Designing a minibinder against a WXG100 protein

The target is a WXG100 family type VII secretion target from Nonomuraea.

Target sequence: MADLMTDMVPNPLYEALREAEQKITPLIENATRAIEQSYKEFHSGRIWVGPTAKLFDAQLELHRSRVVRAGADILEDIREKMAGLPRQVDEKQALALTRQYDLR

Starting binder: MVAEELEEIFEEINEELEEVGVRSGVDELREEMMEFLRIAHDPQGYEEELEESEGSGGPKTDPRVREVIRRIERRNWKRLKELREIIRSNVRKR

Here is the predicted structure of the unmutated complex.
Amino acid sequence: MADLMTDMVPNPLYEALREAEQKITPLIENATRAIEQSYKEFHSGRIWVGPTAKLFDAQLELHRSRVVRAGADILEDIREKMAGLPRQVDEKQALALTRQYDLR
Amino acid sequence: MVAEELEEIFEEINEELEEVGVRSGVDELREEMMEFLRIAHDPQGYEEELEESEGSGGPKTDPRVREVIRRIERRNWKRLKELREIIRSNVRKR
């Protein structure tokens, strides 16, 4: 019966990308949370009022928003690359990918 | 000092992503986070950048503003230290 099918293994590049996503996701989430918490403390405090304080708060919000988007983009890029890969490859291809990307 | 440590962490993330062939957005994340921290760390300096130096309350940084900024800085640095340790731990597992 199809003996060639017994040589399929998980795609090591797909697995490395999944592992990278798993490692990076909490790092991005922690950084985003720290930024959001810092902004909320400044915004909710009665530290500074006036037109200049409004501009400062708007700039903090702008960069906070950009941090959130940049983090989401990194994770989306990983997912898009994974979506373009087969989940399994033959052993010869797996060895080639492992060498090409120095995977473990 | 802490900014330098954070930049090392982002460079390690970028290197890991490039090894698996992901087009990196880490430079954008790094730049926006560092700009947020720069502004939050020195609101008086940012006020001077806007060329509106009539800070409310007086000619110098209000001590209450400085106290809040230092509290924000301490909390951010604690989070950044946790982030650095997580990255270092994950990198060593290779």

Every structure and every effect on binding described here comes from computation, not experiment.

Design 1. The starting binder, our first parent, has no reliable placement on the target. What follows from swaps V20A in its first helix and E52S in its third?

Prediction: The pair underperforms in silico. Placement stays uncertain, so contacts cannot explain why.

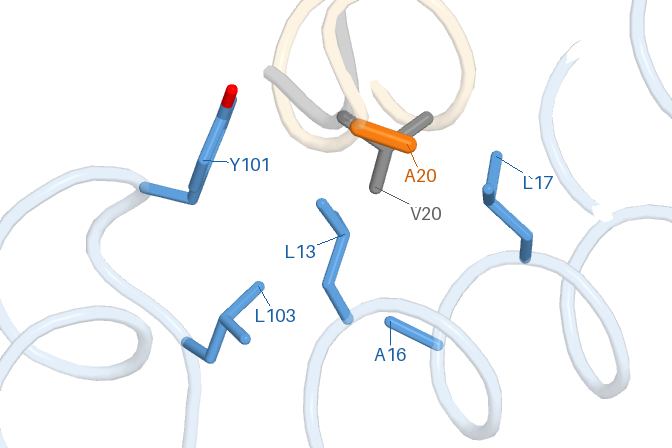
V20A near target L13, A16 and L17, with the old side chain gray, the new one orange and target residues blue. In every panel, a dashed line is a polar contact in that particular model; the text goes by what most predictions agree on, which may be fewer bonds.

Design 2. Binder N76, in helix 4, has no established partner. How does N76W fare?

Prediction: Predicted affinity decreases, and the tryptophan finds no dependable site.

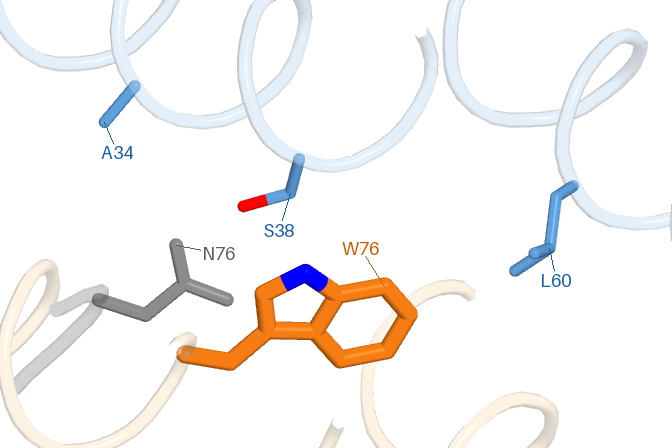
N76W near target A34, S38 and L60.

Design 3. What does E52Q do by removing a helix 3 charge whose contacts are unknown?

Prediction: Computed affinity is about the same, and the binding mode remains unresolved.

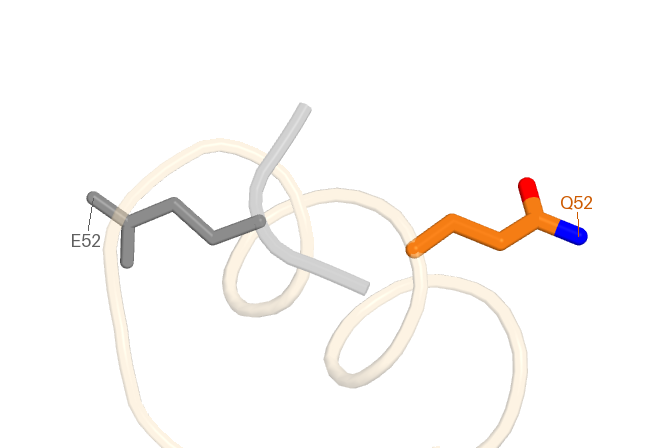
E52Q, with the old binder overlaid on the new pose and no target residue nearby.

Design 4. What happens with M33Q in helix 2 and V68I in helix 4, where neither old residue has a known partner?

Prediction: The design underperforms in silico. It has no trustworthy pose, and neither swap can be singled out.

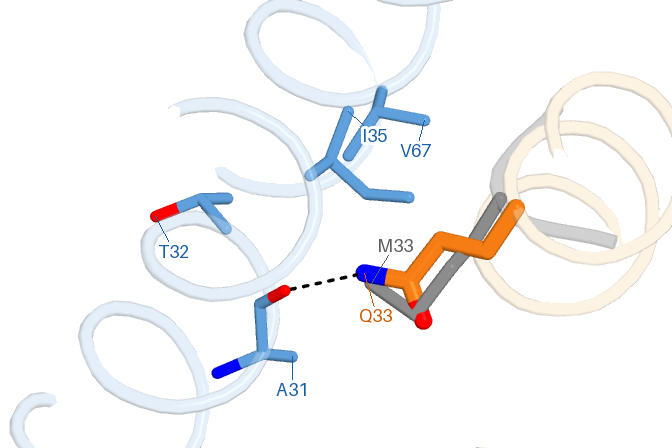
M33Q near target A31, T32, I35 and V67.

Design 5. What if the same methionine becomes acidic, through M33E alone?

Prediction: Modelled affinity holds roughly level, with docking still uncertain.

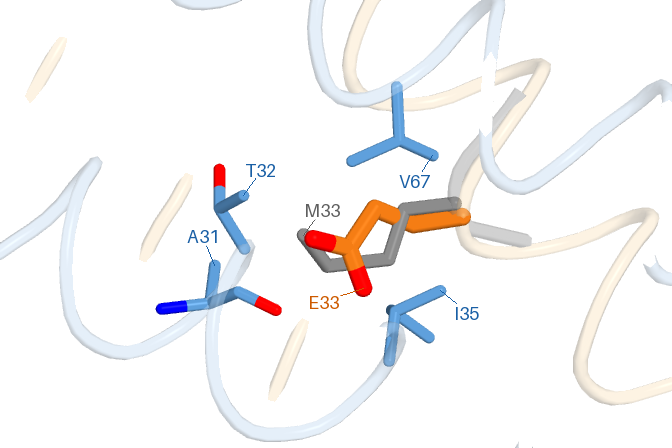
M33E near target A31, T32, I35 and V67.

Design 6. Binder G25 is a loop residue with undefined contacts. What does G25L do?

Prediction: Predicted affinity decreases, and no clear pose emerges. The loop may prefer glycine's backbone freedom.

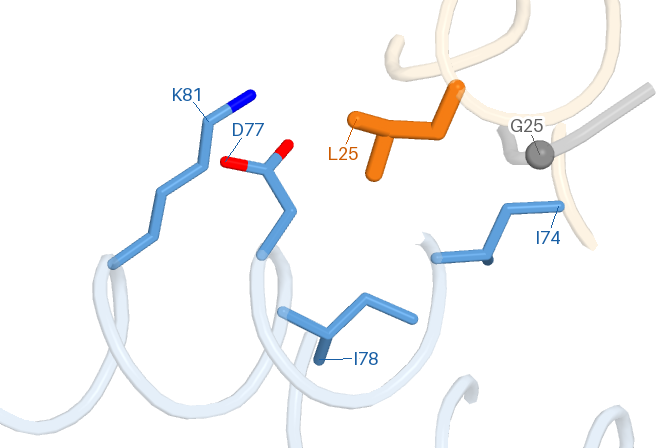
G25L near target I74, D77, I78 and K81, with the old binder overlaid on the new pose.

Design 7. How does R75Q, replacing a helix 4 arginine with no assigned partner, compare?

Prediction: It roughly matches the parent in silico and leaves the interface undefined.

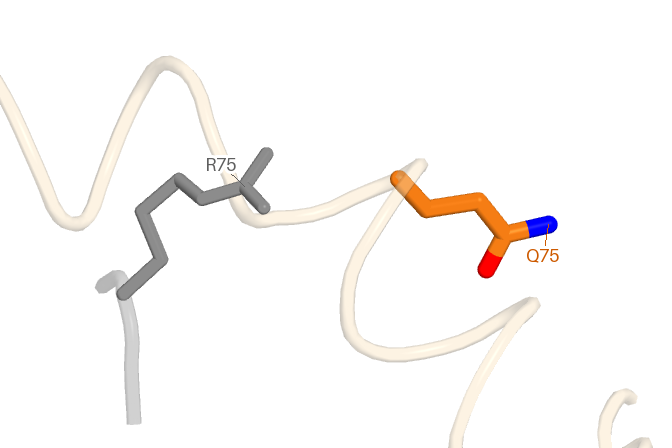
R75Q, with the old binder overlaid on the new pose and no target residue in range.

Design 8. Binder E16, in helix 1, also lacks defined contacts. What does E16L do?

Prediction: Predicted affinity increases greatly. The binder now docks convincingly, with L16 against target K23 and I24. Leucine probably suits the isoleucine and the lysine's hydrocarbon stem better than a charged glutamate does. This design becomes the parent.

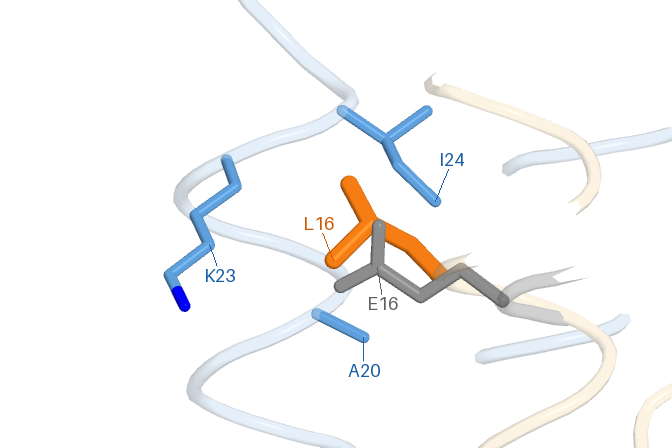
E16L near target A20, K23 and I24.

Design 9. Binder L29, in helix 2, rests on target V67, A70 and I74, while binder L80, in helix 4, grazes target I47. What comes of L29T with L80W?

Prediction: The pair underperforms heavily in silico, and the pose becomes unreliable. Threonine may cover the nonpolar patch poorly, or tryptophan may crowd its surroundings; the effects cannot be separated.

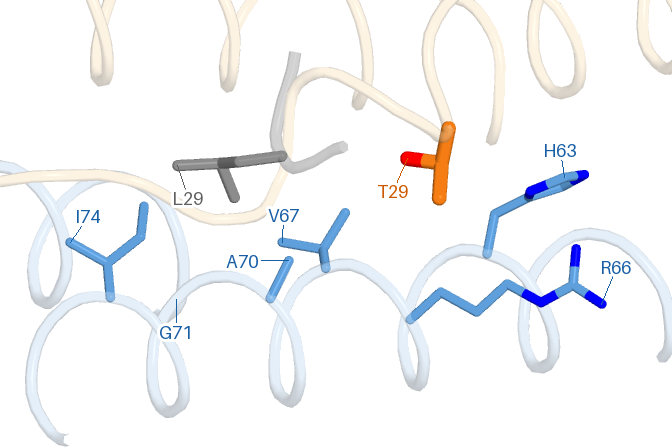
L29T overlaid on the parent's pose, near target V67, A70 and I74.

Design 10. Binder M33 contacts target A31, I35 and V67, and binder I69, in helix 4, brushes target T52. How do M33T and I69M fare together?

Prediction: The design outperforms the parent in silico and replaces it. In a shifted pose, T33 keeps target I35 and M69 meets target F42, which binder L83 leaves. Binder P59, V65 and V68 gain target T52, W48 and I47, respectively. Better seating around the target's I47–W48 loop may explain the gain, though neither swap can claim it alone.

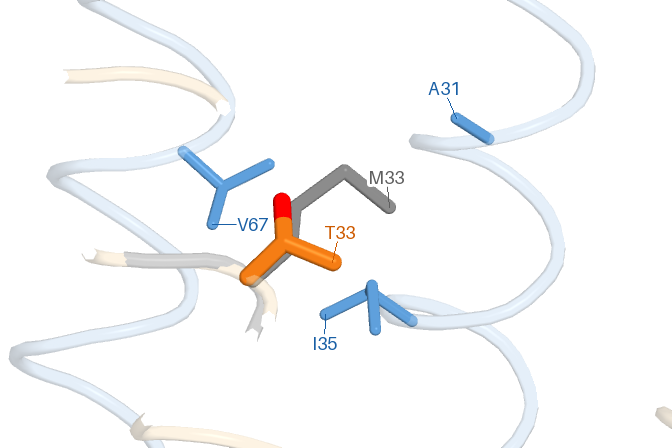
M33T near target A31, I35 and V67.

Design 11. Binder G25 just reaches target I74, while binder F36, in helix 2, nestles among target I35, S38, Y39, L60, H63 and R64. What do G25T and F36I do?

Prediction: Computed affinity decreases sharply. T25 still only skims target I74, and I36 retains just target I35 and H63. The binder shifts, separating its E32, P59 and V65 from target V67, T52 and W48. Isoleucine likely underfills the ring's pocket, although losing glycine may also hurt.

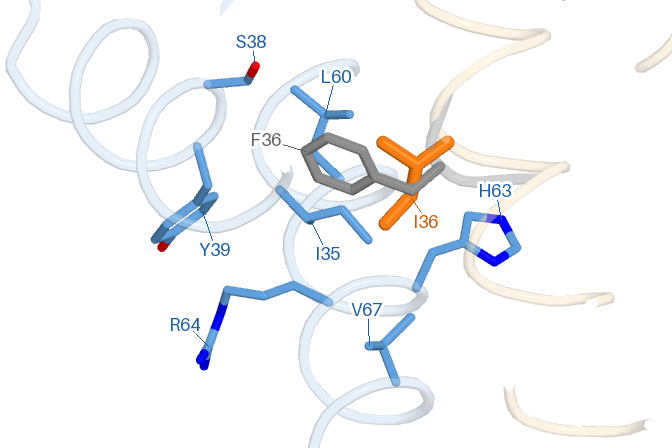
F36I among target I35, S38, Y39, L60, H63 and R64.

Design 12. Binder P43, in helix 3, lies against target F56. What is the effect of P43M?

Prediction: Predicted affinity is essentially unchanged. M43 reaches target W48 as well as F56, and binder I39 gains target Q59. However, binder V22, Y46 and E47 lose target I78, Q59 and T52, plausibly cancelling the benefit. The parent keeps proline.

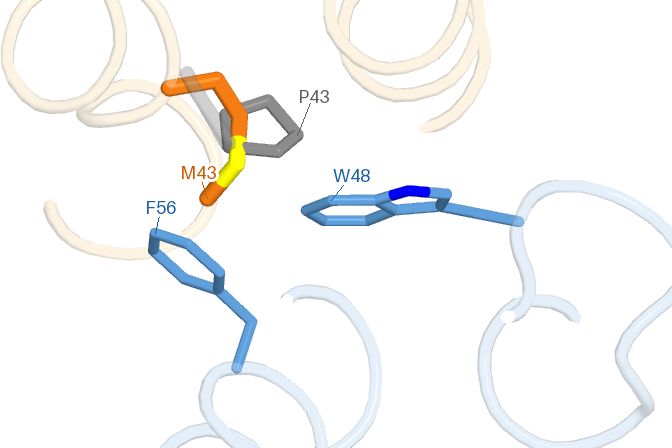
P43M near target W48 and F56.

Design 13. Binder F36 occupies its pocket, and binder V65, in helix 4, touches target I47 and W48. What follows from F36H with V65I?

Prediction: This combination underperforms in silico. The pose moves, putting H36 against target F56, L60 and H63, and I65 against target Q59. Binder helix 1 gains packing, but binder S24 loses its hydrogen bond to target D77, and binder E28 and L29 lose target A70 and I74. The more polar histidine may suit the pocket less well, though V65I could share responsibility.

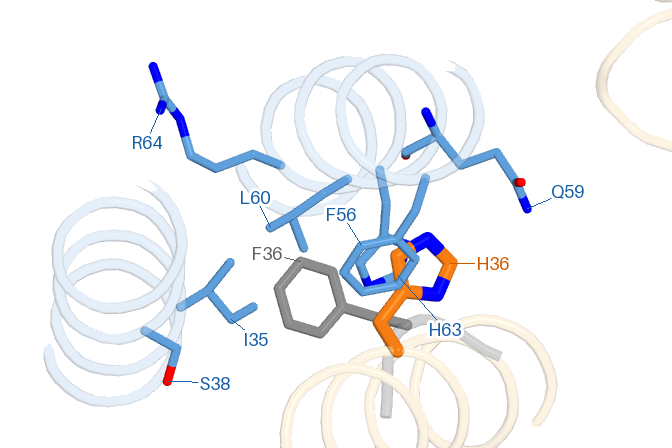
F36H near target I35, F56, L60 and H63.

Design 14. Binder E35, in helix 2, leans on target H63. How does E35L compare?

Prediction: It outperforms the parent in silico by a wide margin and is carried forward. L35 still touches target H63, but the binder resettles: its Y46 packs against and hydrogen-bonds to that histidine, and its I39 gains target Q59. Binder P43, E47 and L50 release target F56, T52 and L55. Leucine may help by giving the histidine a nonpolar neighbor that favors this arrangement.

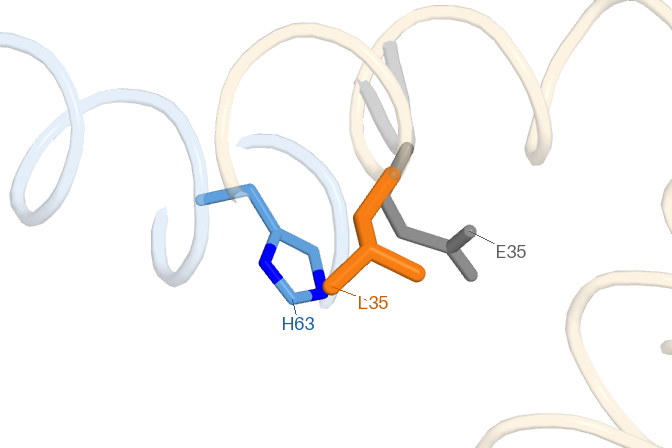
E35L beside target H63.

Design 15. Binder R66, in helix 4, makes no consistent target contact. What does R66Y do?

Prediction: Modelled affinity decreases steeply. Y66 finds no steady partner either. Binder I39 trades target Q59 for H63, while binder Y46 loses its packing and hydrogen bond with that histidine. The damage therefore seems indirect, perhaps arising from altered packing within the binder.

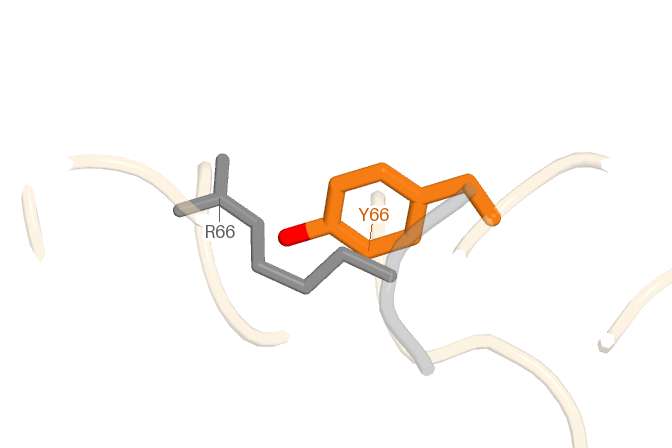
R66Y, with the old binder overlaid on the new pose and no target residue close by.

Design 16. Binder I39, in helix 2, contacts target F56, Q59 and L60, and binder V65 now sits on target L55 and Q59. How do I39L and V65Q fare?

Prediction: Together they underperform in silico. L39 keeps the same partners, but Q65 has no stable contact. Binder Y46, R64 and V68 lose packing with target Q59, L55 and T52, though binder I72 picks up the last. Binder E28 also approaches the like-charged target D73. Losing valine's nonpolar contact is a plausible cause, but it is not tested alone.

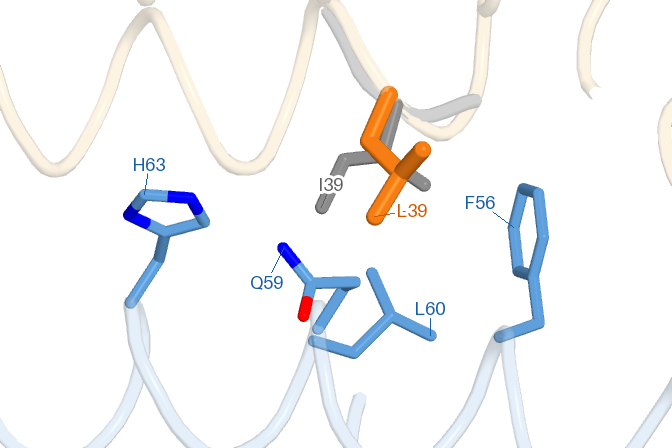
I39L near target F56, Q59, L60 and H63.

The best overall is design 14, carrying E16L, M33T, E35L and I69M. Its interface is confidently modelled, and it far outperforms the start in silico.

Its sequence: MVAEELEEIFEEINELLEEVGVRSGVDELREETMLFLRIAHDPQGYEEELEESEGSGGPKTDPRVREVMRRIERRNWKRLKELREIIRSNVRKR

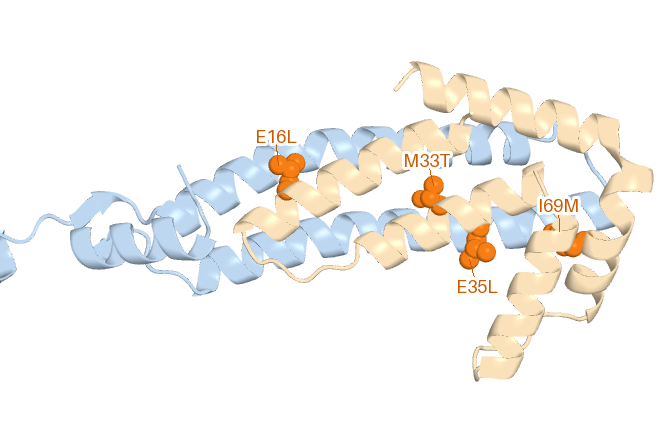
The final complex, with the target pale blue, the binder pale orange and side chains changed from the start as orange spheres.

The predictions favor a largely nonpolar face laid along the target's helices. The clearest gains come from leucine at binder position 16, against target K23 and I24, and at binder position 35, against target H63. Paired swaps support keeping binder T33 with M69, aromatic F36 in its pocket, and aliphatic L29 and V65.

Polar contacts complete the modelled interface: binder Y46 hydrogen-bonds to target Q59 and H63, binder S24 does so to target D77, and binder E32 forms a salt bridge with target R66. On the binder, the predictions disfavor glutamate at 16 or 35, leucine in place of G25, and tyrosine in place of R66, even though that arginine has no steady target contact. Less certainly, they disfavor smaller or more polar side chains at 29 and 36, and glutamine at 65.